# Reading the interface of a minibinder for Sulfolobaceae ubiquitin

The starting design was a 94-residue helical minibinder, set with its first two helices against ubiquitin from Sulfolobaceae. Nothing here was measured: the structures were computed, and each change in binding reflects a model's assessment of that variant's interface.

Target sequence: MIKIVLKGPLVSQIGKREIEINATSIFEALSSIDNGKSILIDRNNKIRAGYIILVNGKDWRMLESNYLQPNDIIEIIPVNHGG

Starting binder: SSSDSDFSFLSPKEVVRILEGDLEILEFVKKKGLGPLYREDILNMVLDLIKIVKYFKKNKDAKRVFKDILKTFKELFPNDKEAKKIIERGKKLL

Predicted structure:
Amino acid sequence: MIKIVLKGPLVSQIGKREIEINATSIFEALSSIDNGKSILIDRNNKIRAGYIILVNGKDWRMLESNYLQPNDIIEIIPVNHGG
Amino acid sequence: SSSDSDFSFLSPKEVVRILEGDLEILEFVKKKGLGPLYREDILNMVLDLIKIVKYFKKNKDAKRVFKDILKTFKELFPNDKEAKKIIERGKKLL
């Protein structure tokens, strides 16, 4: 189980502040909470710009691997104002 | 974000909350040294805030928080020519 913490307009867009899920990659985790609504993942299966994504406090692009471990915490912080 | 033409539905209290939330984001980005990674997103955020604040020129709380936003934005990008232009535009609203 990993924990996803949503900030700002994402809370109302997704409908939850915190989510616990089984996921083994950052992309899998984001796709799961996006649930086809294309809020976080675009139609080309790429993570949208405008979101700070931290794994255990470290930016996802600075990680050595995109694989998640049990009890990892993903924080998603919009830098845009939402739609 | 939505288009710049439709902010009249926001209450003064909602505007202050938006500004306070964005200030927290900017302070977080500064603390973590993430400015370069999110530069374009931050520039667009401040431009969108300028559009919002224009609708609420008489709201003292909104202007106070927006002033702090411009200060933090300047600290993030002190030698950035585009950021300087955006800051100058924002200061006209204070």
């Amino acid at each position: 189980m990993i924990k996803i913490v949503l900030k700002g307009p994402l809370v109302s867009q997704i409908g939850k502040r915190e989510i616990e899920i089984n996921a083994t990659s950052i992309f899998e985790a984001l796709s799961s909470i996006d649930n086809g609504k294309s809020i976080l993942i675009d139609r080309n299966n790429k993570i949208r710009a405008g979101y700070i994504i931290l794994v255990n406090g470290k930016d996802w692009r600075m990680l050595e691997s995109n694989y998640l471990q049990p009890n990892d915490i993903i924080e998603i912080i919009p830098v845009n104002h939402g739609g | 974000s939505s288009s710049d033409s439709d902010f009249s539905f926001l209450s003064p209290k909602e505007v202050v909350r938006i500004l306070e939330g964005d200030l927290e984001i900017l302070e977080f980005v500064k603390k973590k040294g993430l400015g370069p990674l999110y530069r374009e997103d931050i520039l667009n955020m401040v431009l969108d805030l300028i559009k919002i604040v224009k609708y609420f020129k008489k709201n003292k709380d909104a202007k106070r928080v927006f002033k702090d936003i411009l200060k933090t934005f300047k600290e993030l990008f002190p030698n950035d020519k585009e950021a300087k232009k955006i800051i100058e535009r924002g200061k006209k609203l204070l």

On binder helix 1, Ile25 and Phe28 rested against the target's Ile77, with Phe28 also reaching Leu54, both on target strands. On helix 2, Leu37 met the target's Asp59, while Tyr38 lay against Ile52 and hydrogen-bonded to Asp59 and Arg61.

The binder also held the target's C-terminal tail. Binder Asp41 and Met45 touched Val79, and Asp22, Met45 and Leu49 gathered around His81. Asp22 hydrogen-bonded to that histidine, and Met45 made a backbone hydrogen bond with it.

## Round 1: S1W/Y38N

With S1W/Y38N introduced, predicted affinity held about steady, and the start remained the running best. The binder's Ser1 had grazed the target's Gly82 and Gly83, whereas Trp1 found no lasting partner. Asn38, much shorter than tyrosine, lost the contacts with target Ile52, Asp59 and Arg61. The binder also docked differently, so the tie did not show that Tyr38 was dispensable in the original arrangement.

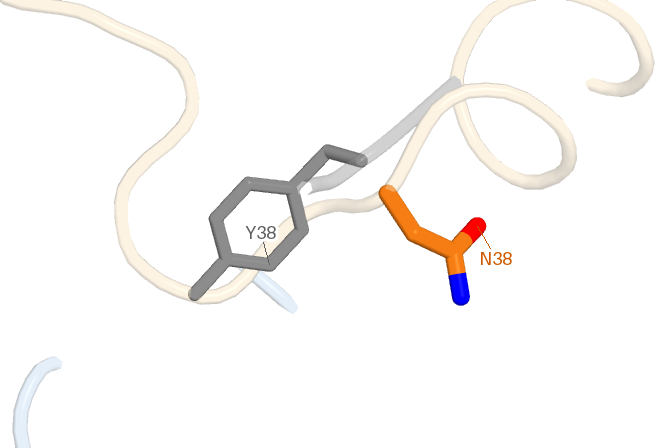
Y38N with the old binder laid onto the new pose, old side chain gray and new one orange; target residues, blue in these close-ups, are too distant to appear. Each close-up shows one of several predicted models, with close polar atoms joined by dashes; only those that persist from model to model count as bonds in the text.

## Round 2: I18F/F28Y

The I18F/F28Y variant was predicted to bind no differently and was set aside. On binder helix 1, Phe18 leaned more fully on the target's His81 than Ile18 had. Tyr28 kept phenylalanine's contacts with target Leu54 and Ile77, as might be expected with the ring preserved. Extra contact with the histidine brought no evident gain in this pairing.

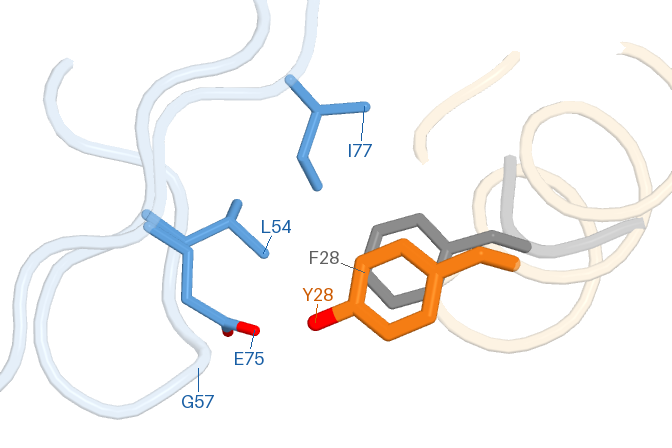
F28Y beside target Leu54, Gly57, Glu75 and Ile77.

## Round 3: F28L/K32A

Swapped into the running best, F28L/K32A impaired predicted binding and was dropped. The binder's Phe28 had covered target Leu54 and Ile77, and Lys32 had brushed Gly57. The variant could not be placed reliably, so there were no new contacts to read. Shrinking two side chains on the same face of helix 1 may have left too little to cover this patch, but neither swap could be blamed alone.

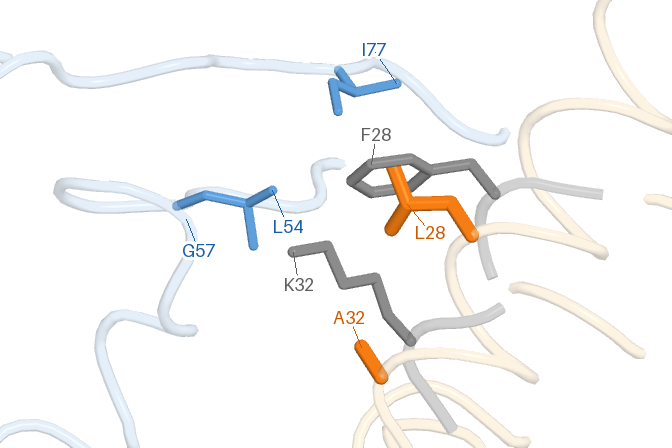
F28L/K32A with target Leu54, Gly57 and Ile77.

## Round 4: D48Q

After D48Q, the modelled interface was about as stable as before, and the swap was not kept. Aspartate and glutamine at this spot on binder helix 2 both just skimmed the target's His81. The negative charge apparently mattered little at such a glancing contact.

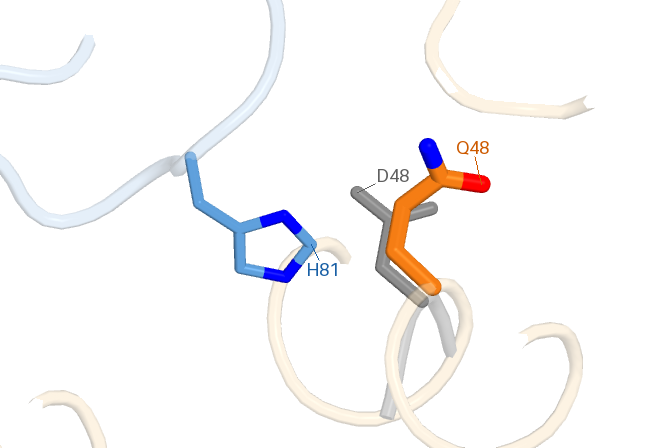
D48Q next to target His81.

## Round 5: M45E

M45E seemed to enhance predicted affinity, and it became the running best. Met45, on binder helix 2, had lain against target Val79 and His81, with a backbone hydrogen bond to the latter. Glu45 rested against Asn80 and hydrogen-bonded to the backbone of His81, while the binder's Leu49 lost its contact with that histidine.

As a lone swap, this one could take the credit. An extended tail exposes backbone NH groups, and a carboxylate on a flexible arm is a good acceptor for them. That probably outweighed the hydrophobic contact given up.

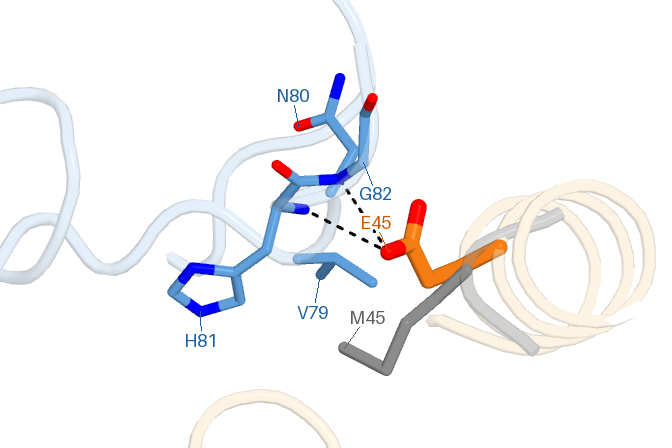
M45E alongside target Val79, Asn80, His81 and Gly82.

## Round 6: Y38D/D41E

With Y38D/D41E introduced, computed affinity fell, and the pair was discarded. Binder Tyr38 had lain against target Ile52 and hydrogen-bonded to Asp59. Binder Asp41 had touched Val79 and, in this background, hydrogen-bonded to the backbone of Gly50.

Neither replacement held a consistent contact, and the binder settled in another orientation. An aspartate near the target's Asp59 could be repelled, and glutamate's extra carbon could spoil the fit to Gly50, but the two effects were not separated.

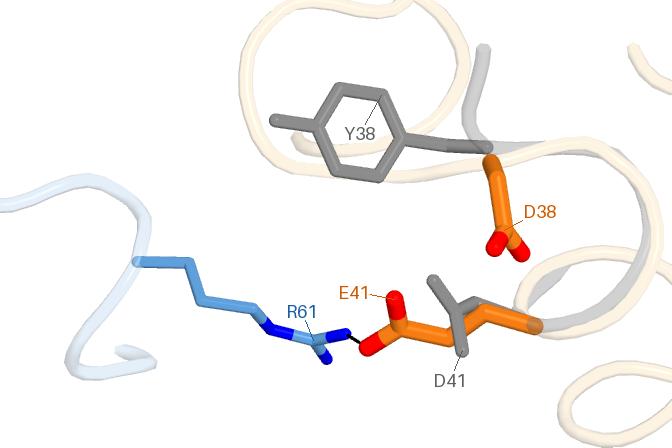
Y38D/D41E with target Arg61, the old binder laid onto the new pose.

## Round 7: Y38L/E45Q

Y38L/E45Q was expected to make the binder hold the target less well, so the running best stood. Binder Leu38, with neither a ring nor a hydroxyl, kept none of tyrosine's contacts with target Ile52 and Asp59. The docking changed, and binder Gln45 hydrogen-bonded to Asp59 instead of the tail. Every replacement of Tyr38 had now come with a different pose, suggesting that it helped set the orientation, though it was never changed alone.

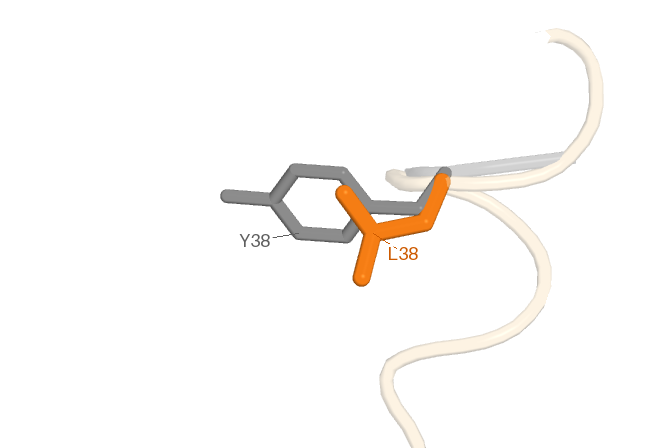
Y38L with the old binder laid onto the new pose and no target residue near enough to draw.

## Round 8: D22S/A62G

Swapped into the running best, D22S/A62G boosted predicted binding, and both swaps were carried forward. On binder helix 1, Asp22 had pressed against the target's His81, whereas Ser22 only grazed it. Position 62, on binder helix 3, had no regular target contact as alanine or glycine.

The contacts did not explain the gain. A smaller, neutral residue might have given the tail room, or the glycine might have acted through the binder's fold.

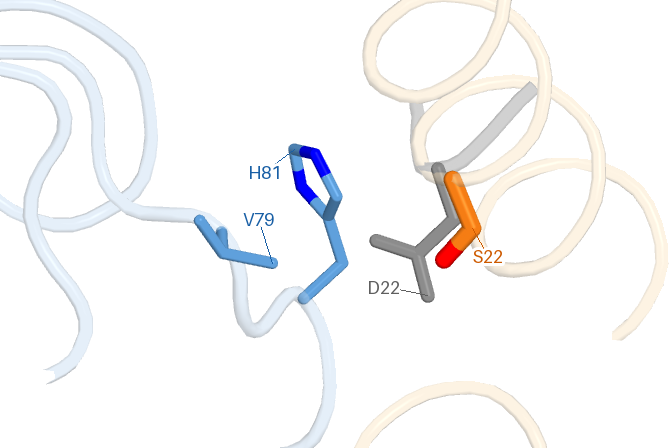
D22S near target Val79 and His81.

## Round 9: D41N/E45T

After D41N/E45T, the modelled interface was far less stable, and the variant was rejected. Binder Asp41 had hydrogen-bonded to the backbone of target Gly50, and Glu45 to that of His81. Both had touched Val79, and Glu45 also met Asn80.

No dependable placement emerged for the variant. Asparagine keeps aspartate's size without its charge, while threonine is neutral and much shorter than glutamate. Weakening both backbone anchors at once was a plausible cause.

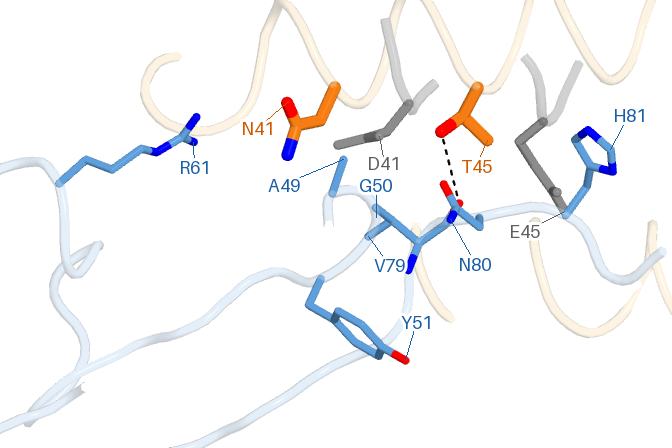
D41N/E45T among target Ala49, Gly50, Tyr51, Arg61, Val79, Asn80 and His81.

## Round 10: L37R/E45Y

L37R/E45Y seemed to diminish predicted affinity sharply and went no further. Binder Leu37 had nestled against target Asp59, Arg61 and Met62, with a backbone hydrogen bond to Arg61, while Glu45 held the tail. The model could not settle on a complex for this variant. Arginine would bring positive charge close to the target's Arg61, and tyrosine would put a bulky ring where a carboxylate had fitted. Either could have done the damage.

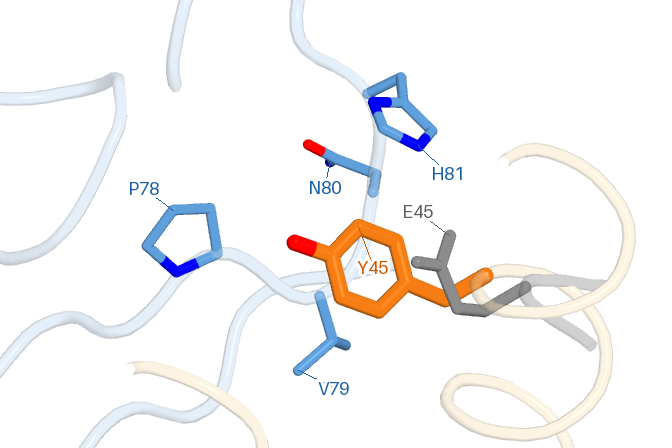
E45Y with target Pro78, Val79, Asn80 and His81.

## Round 11: S22E/F28M

With S22E/F28M introduced, predicted affinity stayed roughly level, and the running best was retained. Binder Glu22 lightly touched target Val79 as well as His81. Binder Met28 left phenylalanine's partners, Leu54 and Ile77, for Ile52.

Elsewhere, binder Lys32 gained contact with Leu54 and a hydrogen bond to the backbone of Gly57, and Leu34 reached Met62. Binder Tyr38 and Asp41 lost hydrogen bonds to the backbones of target Ile53 and Gly50, respectively. Gains and losses may simply have cancelled.

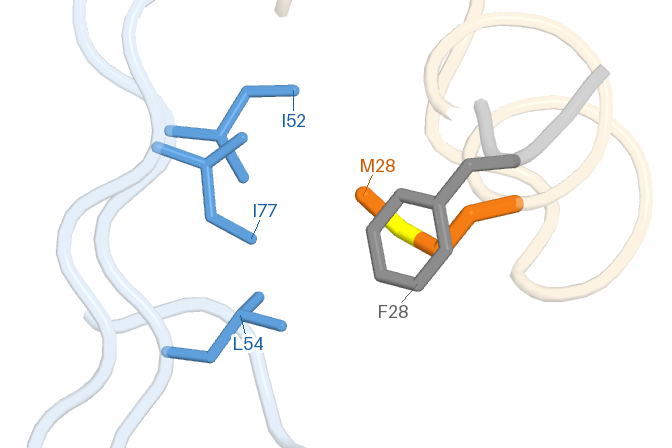
F28M with target Ile52, Leu54 and Ile77.

## Round 12: S3D

S3D left the binder's expected hold on the target essentially unchanged and was not adopted. Position 3 lay in the binder's N-terminal loop, and neither serine nor aspartate engaged the target consistently. The added charge presumably just faced solvent.

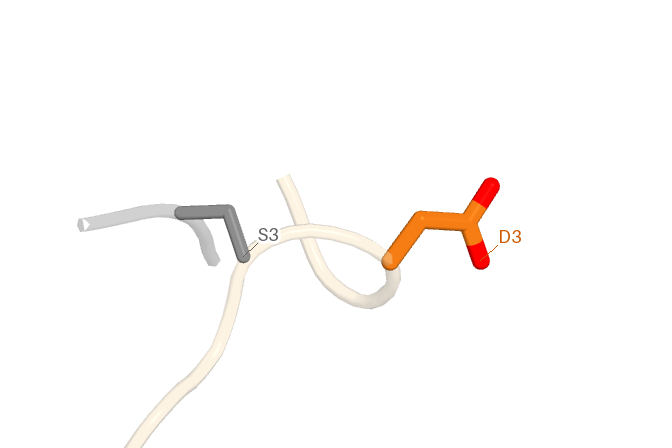
S3D with the old binder laid onto the new pose and no target residue within drawing range.

## Round 13: S22I

Swapped into the running best, S22I severely impaired predicted binding and was dropped. Binder Ser22 had made only light contact with the target's His81, yet with isoleucine no trustworthy binding mode was found.

Size alone was an unlikely reason, since aspartate and glutamate had both been accommodated here. More likely, a hydrophobic side chain branching close to the backbone suited this spot beside the polar tail poorly.

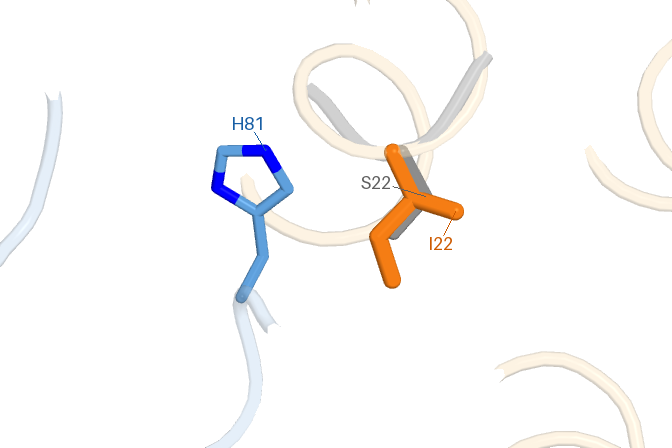
S22I near target His81, the variant laid onto the earlier design's pose.

## Round 14: F28M/V29F

After F28M/V29F, the computed interface was much less stable, so the running best stayed. Binder Phe28 had covered target Leu54 and Ile77, and Val29 had skimmed Ile52. The variant's position on the target was too uncertain to interpret.

Met28 had been tolerated in round 11, which cast suspicion on Phe29, whose ring may have crowded Ile52 or the binder's own core. That remained an inference, because Met28 had previously come with S22E.

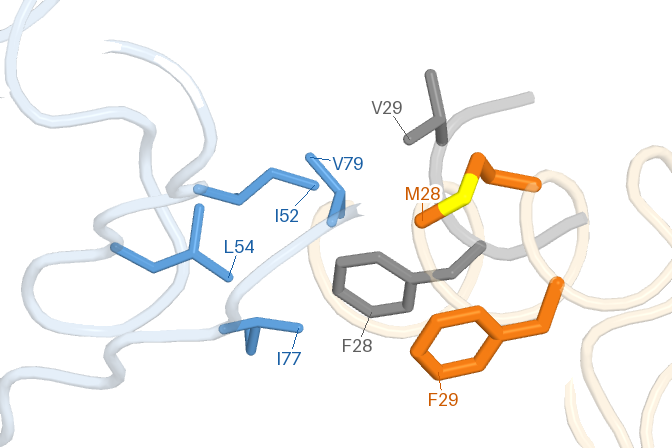
F28M/V29F with target Ile52, Leu54, Ile77 and Val79.

## Round 15: F28L/P36K

F28L/P36K seemed to enhance predicted affinity, and this variant became the running best. Binder Leu28 only brushed the target's Ile77, giving up phenylalanine's fuller contact with it and Leu54. Binder Lys32 now lay against Leu54 and hydrogen-bonded to the backbone of Gly57. Position 36 stayed clear of the target as either residue, though replacing proline could have altered helix 2.

As with Met28 in round 11, removing the ring may have let Lys32 move in. That would also fit round 3, where Leu28 fared worse with the lysine gone. However, the background differed there, and P36K's share was never isolated.

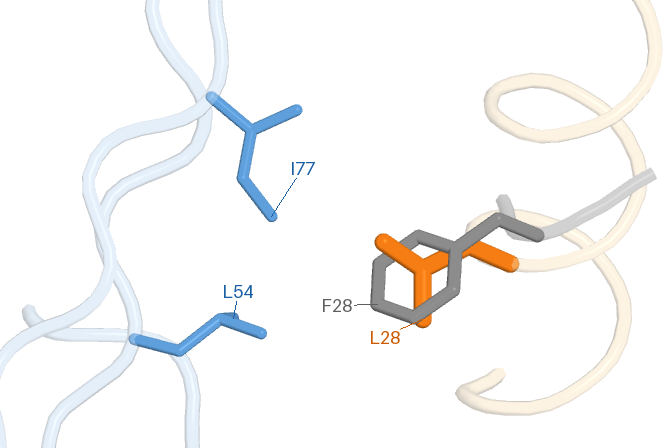
F28L beside target Leu54 and Ile77.

## Round 16: Y55F/F77Y

With Y55F/F77Y introduced, predicted affinity held about steady, and the pair was not kept. The swaps removed a hydroxyl on binder helix 2 and added one in a binder loop. Neither position had a persistent target contact before or after, consistent with the lack of effect.

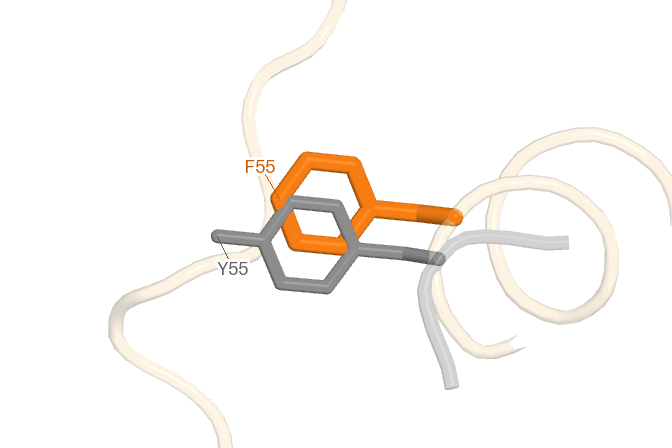
Y55F, with no target residue close enough to show.

## The best design

The overall best came from round 15 and carried D22S/F28L/P36K/M45E/A62G. It was predicted to bind far better than the start, with a confidently modelled interface.

Final binder: SSSDSDFSFLSPKEVVRILEGSLEILELVKKKGLGKLYREDILNEVLDLIKIVKYFKKNKDGKRVFKDILKTFKELFPNDKEAKKIIERGKKLL

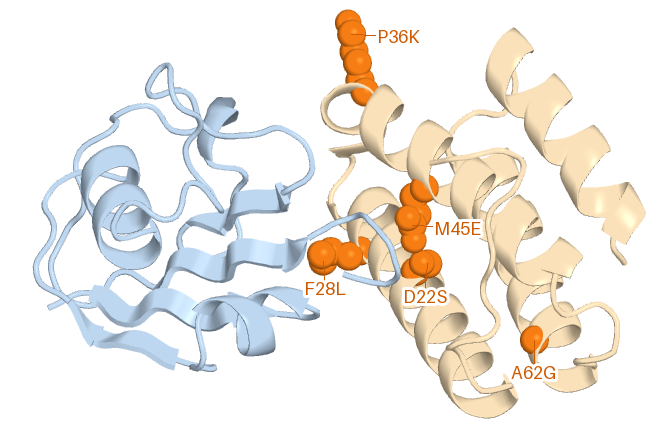
The whole final complex, with the target pale blue, the binder pale orange and side chains that differ from the start as orange spheres.

## What this target wants

The predictions favored polar partners for the target's exposed backbone. The clearest case was glutamate at binder position 45, which in the final model hydrogen-bonded to the backbones of His81 and Gly82. Binder Ser22 also bonded to the backbone of Gly82, and Asp41 to that of Gly50. Binder Ile18 and Asp48 flanked His81, where substitutions made little apparent difference.

Across the rest of the site, the favored design used hydrophobic packing edged with hydrogen bonds. Binder Ile25 met target Ile77, Val79 and Gly83. Tyr38 lay against Ile52 and hydrogen-bonded to Asp59 and Arg61, with Leu34 at Asp59 and Leu37 against Asp59, Arg61 and Met62. Binder position 28 did not need a ring, at least while the long side chain of Lys32 was there to reach Leu54 and Gly57.

The predictions argued most directly against isoleucine at binder position 22. With less certainty, since these swaps came in pairs, they also disfavored a bulky ring at 29, arginine at 37, alanine at 32 alongside Leu28, and giving up Tyr38, Asp41 or Glu45.